# Nanobody variants against a CinA C-terminal domain protein

The target is a bacterial CinA C-terminal domain-containing protein. Its site is a short loop and the helices around it, where nonpolar side chains lie among charged ones.

Target sequence: MADRVIRNLAERLGAAFSGAKITLAVAESCTGGSLCAAITEIPGSSVYFLGGVVAYHNEVKTRELGVPEELIRSVGAVSEPAAIALADGVRRRFGADAGVGVTGIAGPGGGSPEKPVGTVCLGISADGVRHSGRRKFSGDRESVRGQAVAWALTELLLRVRAVGGETK

Starting nanobody: EVQLVESGGGLVQPGRSLTLSCAASGFTSDGYFDGWYRQAPGKQRELVAAIWSGSTFYADSVKGRFTISRDNAKNSIYLQMNSLRPEDTALYYCARGNIGSTSWRSLVWGQGTQVTVSS

Predicted starting complex, target first:
């Protein structure tokens, strides 16, 4: 797991979320729990991190996080709308101020021409505001997952700094 | 028997607005996915907008122009369509299913209302 970059991002995230008094819940798919692991590796993360769900199978996304099955059929589980729905769902489920959803194709299989291996979508839901993105990461399964974790931490950090009013 | 009835379609000029309504009967409003779909001639039916549990979805082609809303007291779902384009011409359907259940495969559909955007 986590190299120095991910640890540094997680430390900075913890300082920012704790300082702003904003809580976080996490929904993961392709990252398999690695985002939650990165967050909880930093002592004191329980101050802001309420918990997470590894919604790996699509049925779990629907049943546990309320992501409509019809949405998944329409736009796919690896999509910005699905990532936003995961973020919304986990935020509601945990009563958190912010939610993050990560879904993607870590490989080596599962890709398509439209969504090749390495495609990852991210959704962040907070205070009625939503952010999403899509990236294609290179490398093997472990590398794609690690890059997705780093990306999620980076985007969360940028959003919490904007809400908290502090600039670094 | 559970029914959904759409209304509000018609012929309009480009740039104008329409509001579609979907009246549901025999349903409680607890835990539903409500969606508006459209089917243009020669194309497959596509999800245009949806609302569930305080969350919304919009297809990229309508984002910023269309707004879905739900009035639980009237058991009605609305689609506000602004800045209409000829490409929005389609038969519009509403559909409803339960959230968090595999019974979503049994969506209830309306009969549809035609929207035609033409000079």
């Amino acid at each position: 797991m986590a190299d120095r970059v991910i640890r540094n991002l997680a430390e900075r995230l913890g300082a920012a979320f704790s300082g702003a008094k904003i809580t976080l819940a996490v929904a993961e798919s392709c990252t398999g729990g690695s985002l939650c692991a990165a967050i909880t590796e930093i002592p004191g993360s329980s101050v802001y991190f309420l918990g997470g769900v590894v919604a790996y199978h699509n049925e779990v996304k629907t049943r546990e996080l309320g992501v409509p099955e019809e949405l998944i059929r329409s736009v796919g589980a690896v999509s910005e709308p699905a990532a936003i729905a995961l973020a919304d769902g986990v935020r509601r489920r945990f009563g958190a101020d912010a939610g993050v959803g990560v879904t993607g194709i870590a490989g080596p299989g599962g890709g398509s021409p439209e969504k090749p291996v390495g495609t990852v979508c991210l959704g962040i839901s907070a205070d009625g505001v939503r952010h999403s993105g899509r990236r294609k990461f290179s490398g093997d399964r472990e590398s794609v997952r690690g890059q997705a974790v780093a990306w999620a931490l980076t985007e969360l950090l940028l959003r919490v700094r904007a809400v908290g009013g502090e600039t670094k | 028997e559970v029914q959904l009835v759409e209304s509000g379609g018609g012929l309009v000029q480009p740039g104008r607005s329409l509001t579609l309504s979907c009246a549901a009967s025999g349903f409680t409003s607890d835990g539903y996915f409500d969606g508006w779909y459209r089917q243009a001639p020669g194309k497959q039916r596509e999800l245009v907008a949806a609302i569930w549990s305080g969350s919304t979805f919009y297809a990229d082609s309508v984002k910023g122009r269309f707004t879905i809303s739900r009035d639980n007291a009237k058991n009605s779902i609305y689609l506000q369509m602004n800045s209409l384009r000829p490409e929005d011409t389609a038969l519009y359907y509403c559909a409803r299913g339960n959230i968090g259940s595999t019974s979503w495969r049994s969506l209830v559909w309306g009969q549809g209302t035609q929207v035609t955007v033409s000079s």

All structures here are computer models, and every effect on binding is predicted from them rather than measured. Numbering is sequential along each chain and follows no antibody scheme. Residues belong to the nanobody unless marked as the target's.

At the start, all three binding loops (CDRs) meet the site. F33 in CDR1 rests on target P68 and E70. In CDR2, W52 and F57 cover target P68, L71, V75 and P81, while S55 hydrogen-bonds to target D88 and R92. CDR3 touches target G66, E69 and E70. Each variant is compared with the parent sequence, the best design up to that point.

1. W52->F with R105->W scores far below the parent sequence. W52 lies against target P68 and L71 and hydrogen-bonds to the backbone of target G66, whereas R105 in CDR3 has no lasting contact. Phenylalanine is smaller and lacks the ring NH, which may explain the drop, but the variant cannot be placed reliably on the target.

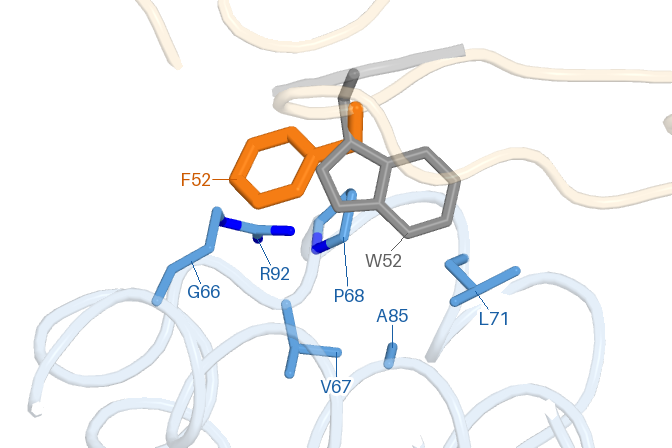
W52->F laid onto the parent's pose, with the old side chain in gray, the new one in orange and target residues, including G66, P68 and L71, in blue. In every panel, a dashed line is a polar contact in that particular model; the text follows the consensus of the predictions, so the two can differ.

2. W52->I with R105->Y is expected to hurt binding. Isoleucine keeps position 52 nonpolar but offers neither a broad ring for target P68 and L71 nor a side-chain donor for target G66. The pose is uncertain, and the swap at 105 may also contribute.

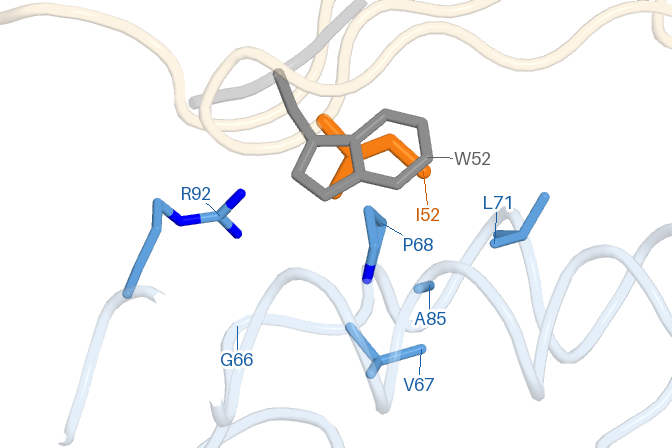
W52->I laid onto the parent's pose, near target G66, P68 and L71.

3. Two CDR3 swaps, R105->S and L107->N, together score below the parent sequence. L107 leans on target E70, and a polar asparagine may suit the carbon stem of that glutamate less well. Removing arginine also takes positive charge from a loop facing acidic residues. No dependable pose is available to test either idea.

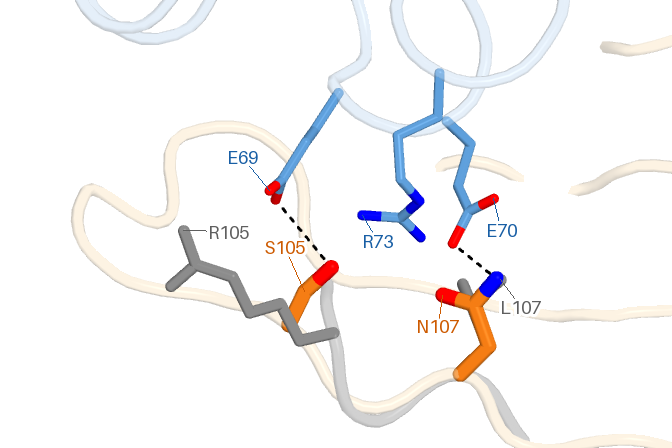
L107->N and R105->S with target E69, E70 and R73.

4. The variant carrying W52->L and W104->Y scores below the parent sequence. Both swaps shrink a contacting tryptophan: W52 on target P68 and L71, and W104, in CDR3, on target E69. Reduced coverage is a plausible cause, though the new contacts are unresolved.

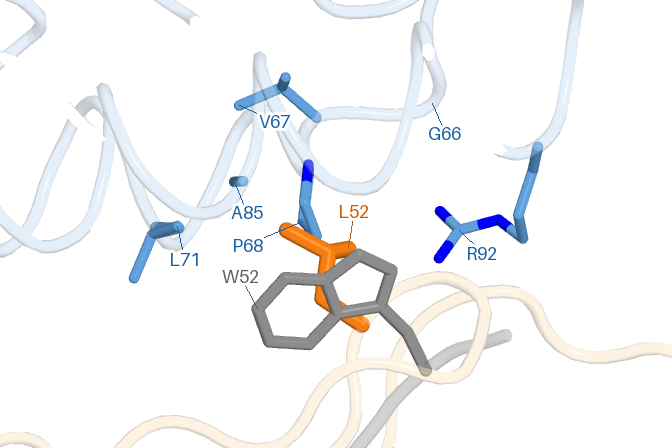
W52->L laid onto the parent's pose, beside target G66, P68 and L71.

5. Combining G54->Q with R105->S is expected to hurt. G54 in CDR2 only grazes target R130, R105 has no steady partner, and the variant's placement is uncertain, so contacts do not explain the result. The CDR2 turn may need the backbone freedom of glycine. Alternatively, R105 may matter indirectly, since every variant so far replaces it.

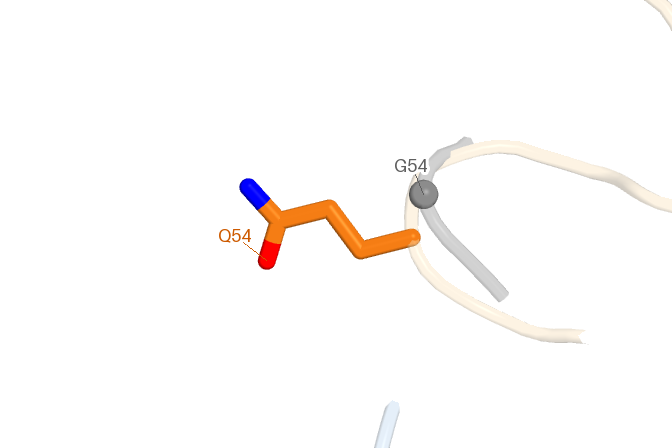
G54->Q, with no target residue near enough to draw.

6. N98->P with G100->L, both in CDR3, scores above the parent sequence. Where G100 just brushes target T62, leucine packs against target T62 and R63. Position 98 makes no steady contact before or after, though proline may stiffen the loop. Either effect could outweigh the loss of a hydrogen bond between the S53 backbone and target R92. Both swaps are carried forward.

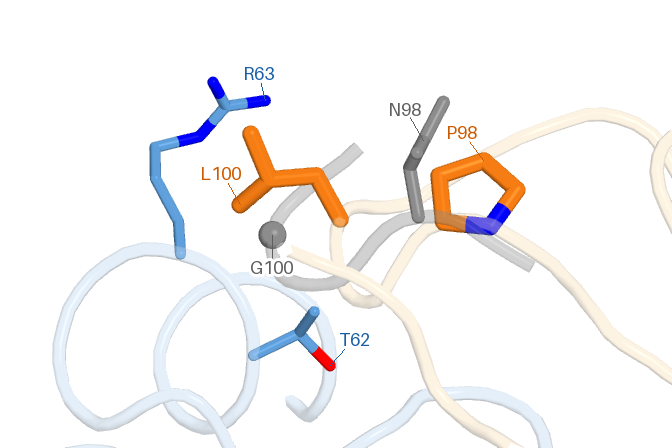
G100->L and N98->P with target T62 and R63.

7. L100->N with S101->I scores far above the parent sequence. S101 in CDR3 hardly reaches target E69, but I101 makes a backbone hydrogen bond to it and packs against target E69 and E70. The branched side chain may settle the loop along the glutamates' carbon stems. N100 keeps contact with target T62 and gives up target R63. The new contacts point to position 101, although the swaps are not tested separately. Both enter the parent sequence.

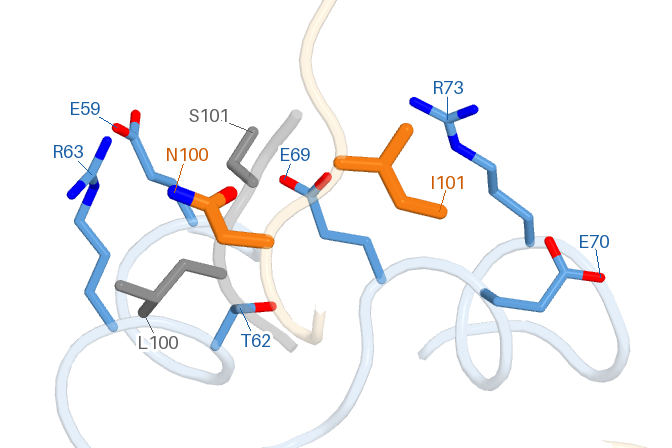
L100->N and S101->I with target T62, R63, E69 and E70.

8. F57->L with I101->Y is expected to hurt considerably. F57 spans a nonpolar patch formed by target L71, V75 and P81, which leucine may cover less fully. Tyrosine may also be too bulky for the place I101 occupies beside target E69 and E70. Without a reliable pose, both explanations remain inferences.

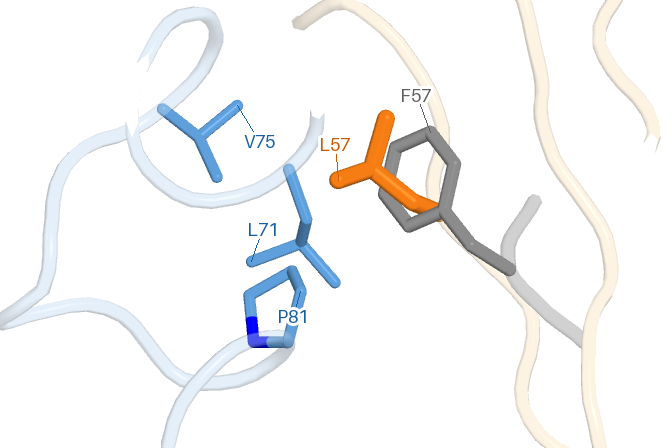
F57->L with target L71, V75 and P81.

9. With I101->L and L107->I, the variant scores about level with the parent sequence. L101 retains the backbone hydrogen bond and packing with target E69, while trading target E70 for target R73. I107 meets target E70 as leucine does. Aliphatic side chains of equal size appear tolerated here, but neither swap is kept.

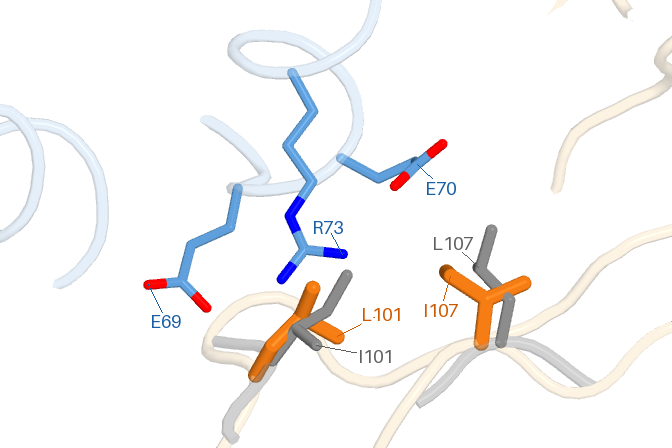
I101->L and L107->I with target E69, E70 and R73.

10. Pairing F57->L with L107->E puts the variant far below the parent sequence. The ring over target L71, V75 and P81 is again removed, and a negative charge replaces the leucine next to target E70. Poorer packing and charge repulsion are both plausible, but the modelled complex is too uncertain to show either.

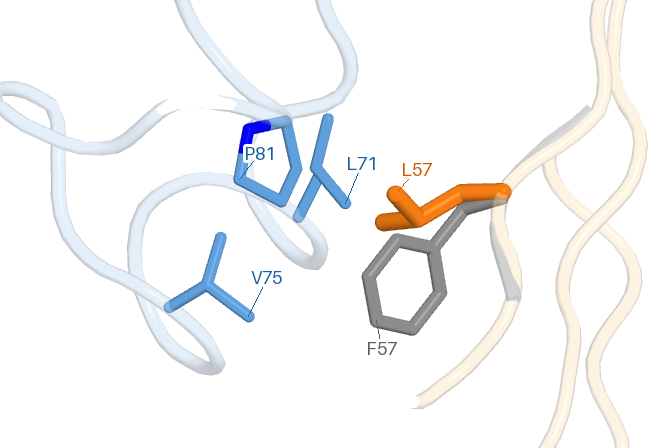
F57->L laid onto the parent's pose, facing target L71, V75 and P81.

11. F33->L with L107->N scores far below the parent sequence. F33 contacts target P68 and E70, and L107 also contacts that glutamate. Aromatic rings often stack well on proline, so leucine may be a poor substitute, while asparagine offers less nonpolar surface at 107. The new contacts cannot be assigned with confidence.

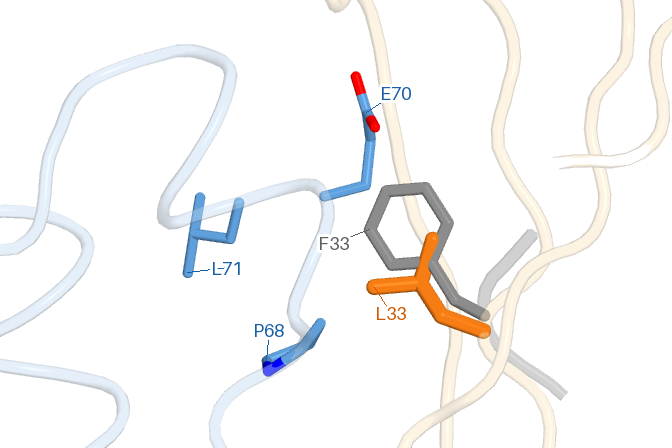
F33->L with target P68, E70 and L71.

12. F33->A together with L107->V is expected to hurt greatly. Alanine removes the whole ring from target P68 and E70, and valine shortens the reach of position 107 toward target E70. The variant has no trustworthy pose, but the result suggests that nonpolar character without sufficient size is inadequate at one or both positions.

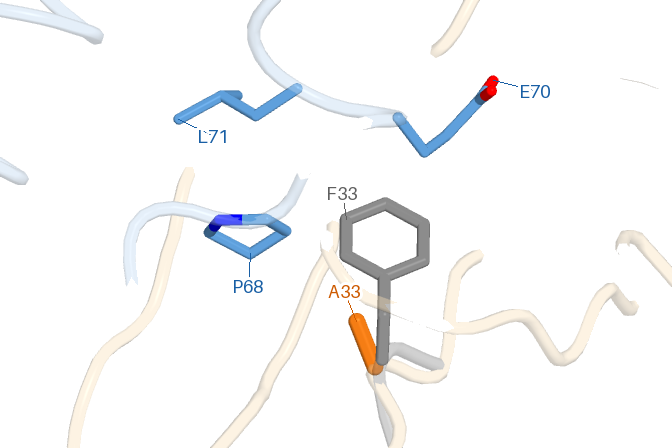
F33->A laid onto the parent's pose, near target P68, E70 and L71.

13. Y32->D with N100->A is expected to help. Position 32 in CDR1 has no steady target contact as either residue, and A100 only skims target T62 and E69, whereas N100 packs against target T62. The contacts at these positions do not explain the gain, which might reflect loop shape. Both swaps are carried forward.

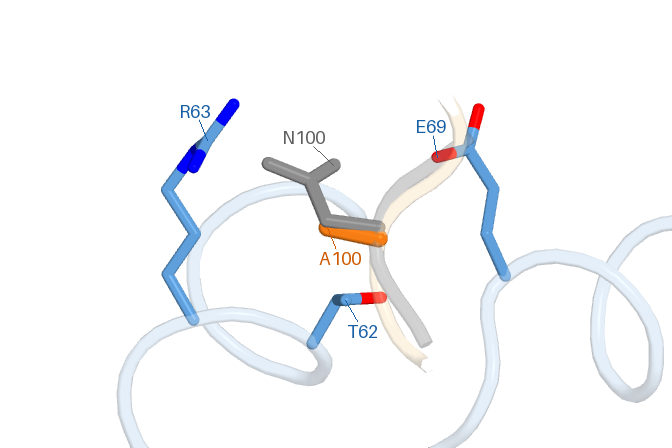
N100->A with target T62, R63 and E69.

14. The CDR3 swaps I99->V and I101->N score far below the parent sequence. In that parent, I99 lies against target G66 and P68 and shares a backbone-to-backbone hydrogen bond with target E69, which the I101 backbone also bonds to. Neither replacement holds a steady contact. The pose shifts, and framework Y37 loses its hydrogen bond and packing with target E70. One or both isoleucines probably help position the backbone for bonding.

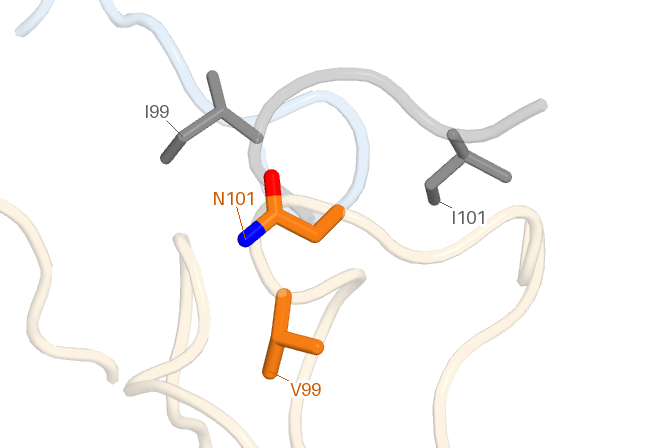
I99->V and I101->N, with the parent laid onto the variant's pose and no target residue near enough to draw.

15. F33->L with I101->Y is expected to hurt substantially. It takes the ring away from target P68 and E70 and adds one where the CDR3 backbone bonds to target E69. No reliable pose emerges. Each swap also appears in an earlier variant that scores far below its parent, so both are suspect, though neither is isolated.

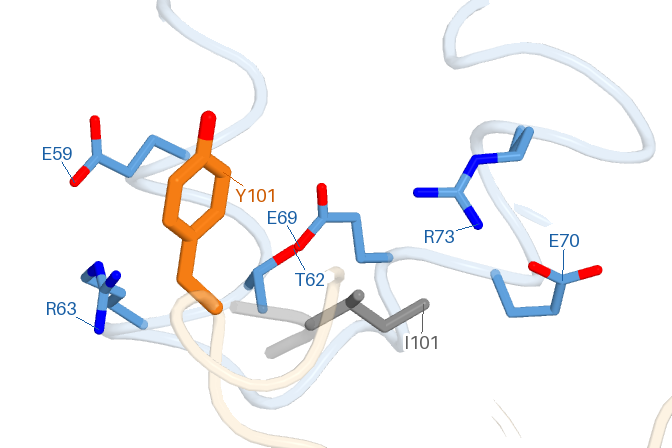
I101->Y laid onto the parent's pose, near target E69, E70 and R73.

16. A100->Q with I101->L leaves predicted binding essentially unchanged. Q100 makes fuller contact with target T62, and L101 keeps the backbone hydrogen bond to target E69 while packing against target E69 and R73. The added contact brings no evident benefit, and the parent sequence retains A100 and I101.

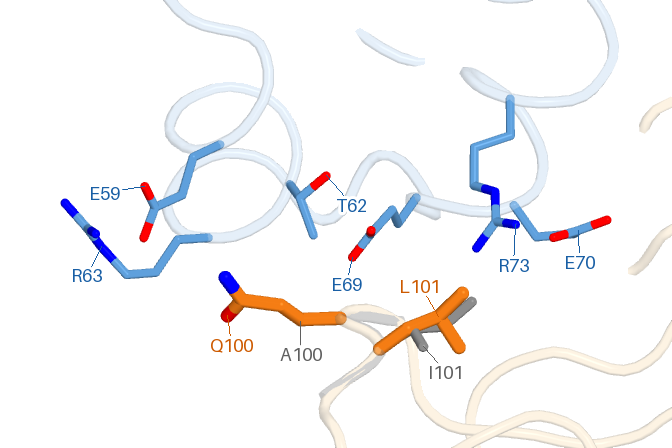
I101->L and A100->Q with target T62, E69 and R73.

17. In CDR2, S55->K with F57->V scores far below the parent sequence. The small serine hydrogen-bonds to both target D88 and R92; a long, positive lysine could crowd that pair and repel the arginine. Valine probably cannot span target L71, V75 and P81 as F57 does. The variant's own contacts are uncertain.

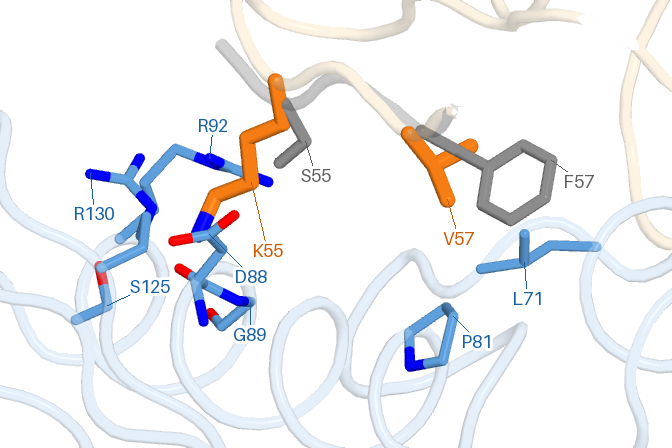
F57->V and S55->K laid onto the parent's pose, with target L71, P81, D88 and R92.

18. F33->Y with S55->N is expected to hurt severely. Y33 still rests on target P68 and E70. N55 bonds to and packs against target D88, but its other hydrogen bond goes to target R130 in place of target R92. Y37 also stops packing against target E70. The lost bond, or crowding by the added hydroxyl at 33, may explain why two conservative swaps cost so much.

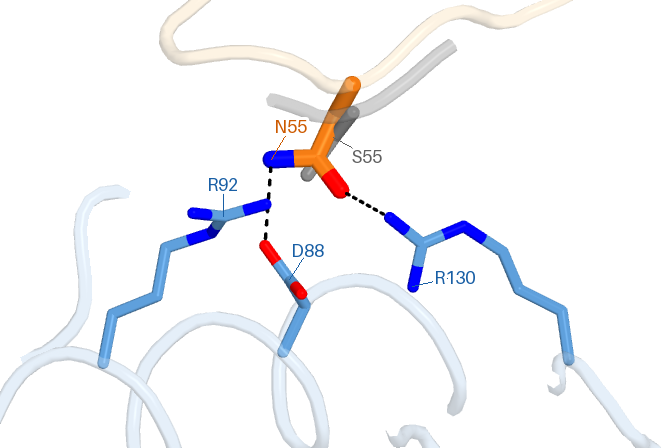
S55->N with target D88, R92 and R130.

The best design overall is variant 13. It differs from the start by Y32->D, N98->P, G100->A and S101->I, scores far above it, and has a confidently predicted interface.

Final nanobody: EVQLVESGGGLVQPGRSLTLSCAASGFTSDGDFDGWYRQAPGKQRELVAAIWSGSTFYADSVKGRFTISRDNAKNSIYLQMNSLRPEDTALYYCARGPIAITSWRSLVWGQGTQVTVSS

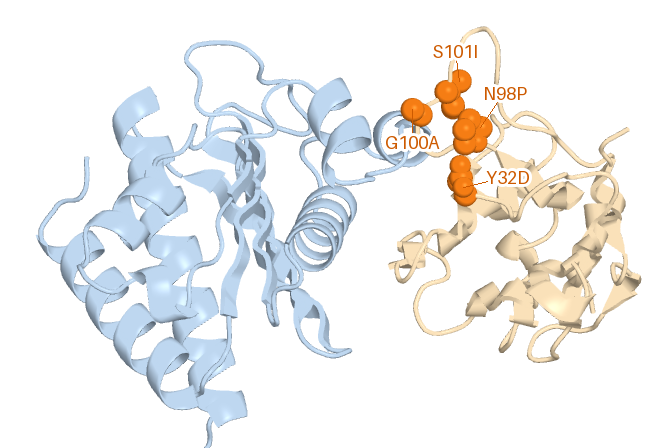
The whole final complex, with the target in pale blue, the nanobody in pale orange and side chains that differ from the start as orange spheres.

The predictions favor a binder that covers target P68, L71, V75 and P81 with the aromatic rings of F33, W52 and F57, and that offers the small hydroxyl of S55 to target D88 and R92. Target E70 is met by F33, L107 and a hydrogen bond from Y37, while framework L47 rests on target S74. In CDR3, the favored pattern is isoleucine at 99 and isoleucine or leucine at 101 and 107, with the backbone at 99 and 101 bonding to target E69. Position 100 appears permissive, and D32 and P98 are retained without steady target contacts.

Because every variant pairs two swaps, preferences at single positions remain inferences. With that limit, the predictions argue against shrinking the rings at 33, 52 and 57, enlarging S55, shortening I99, placing tyrosine or asparagine at 101, and making 107 smaller, polar or acidic.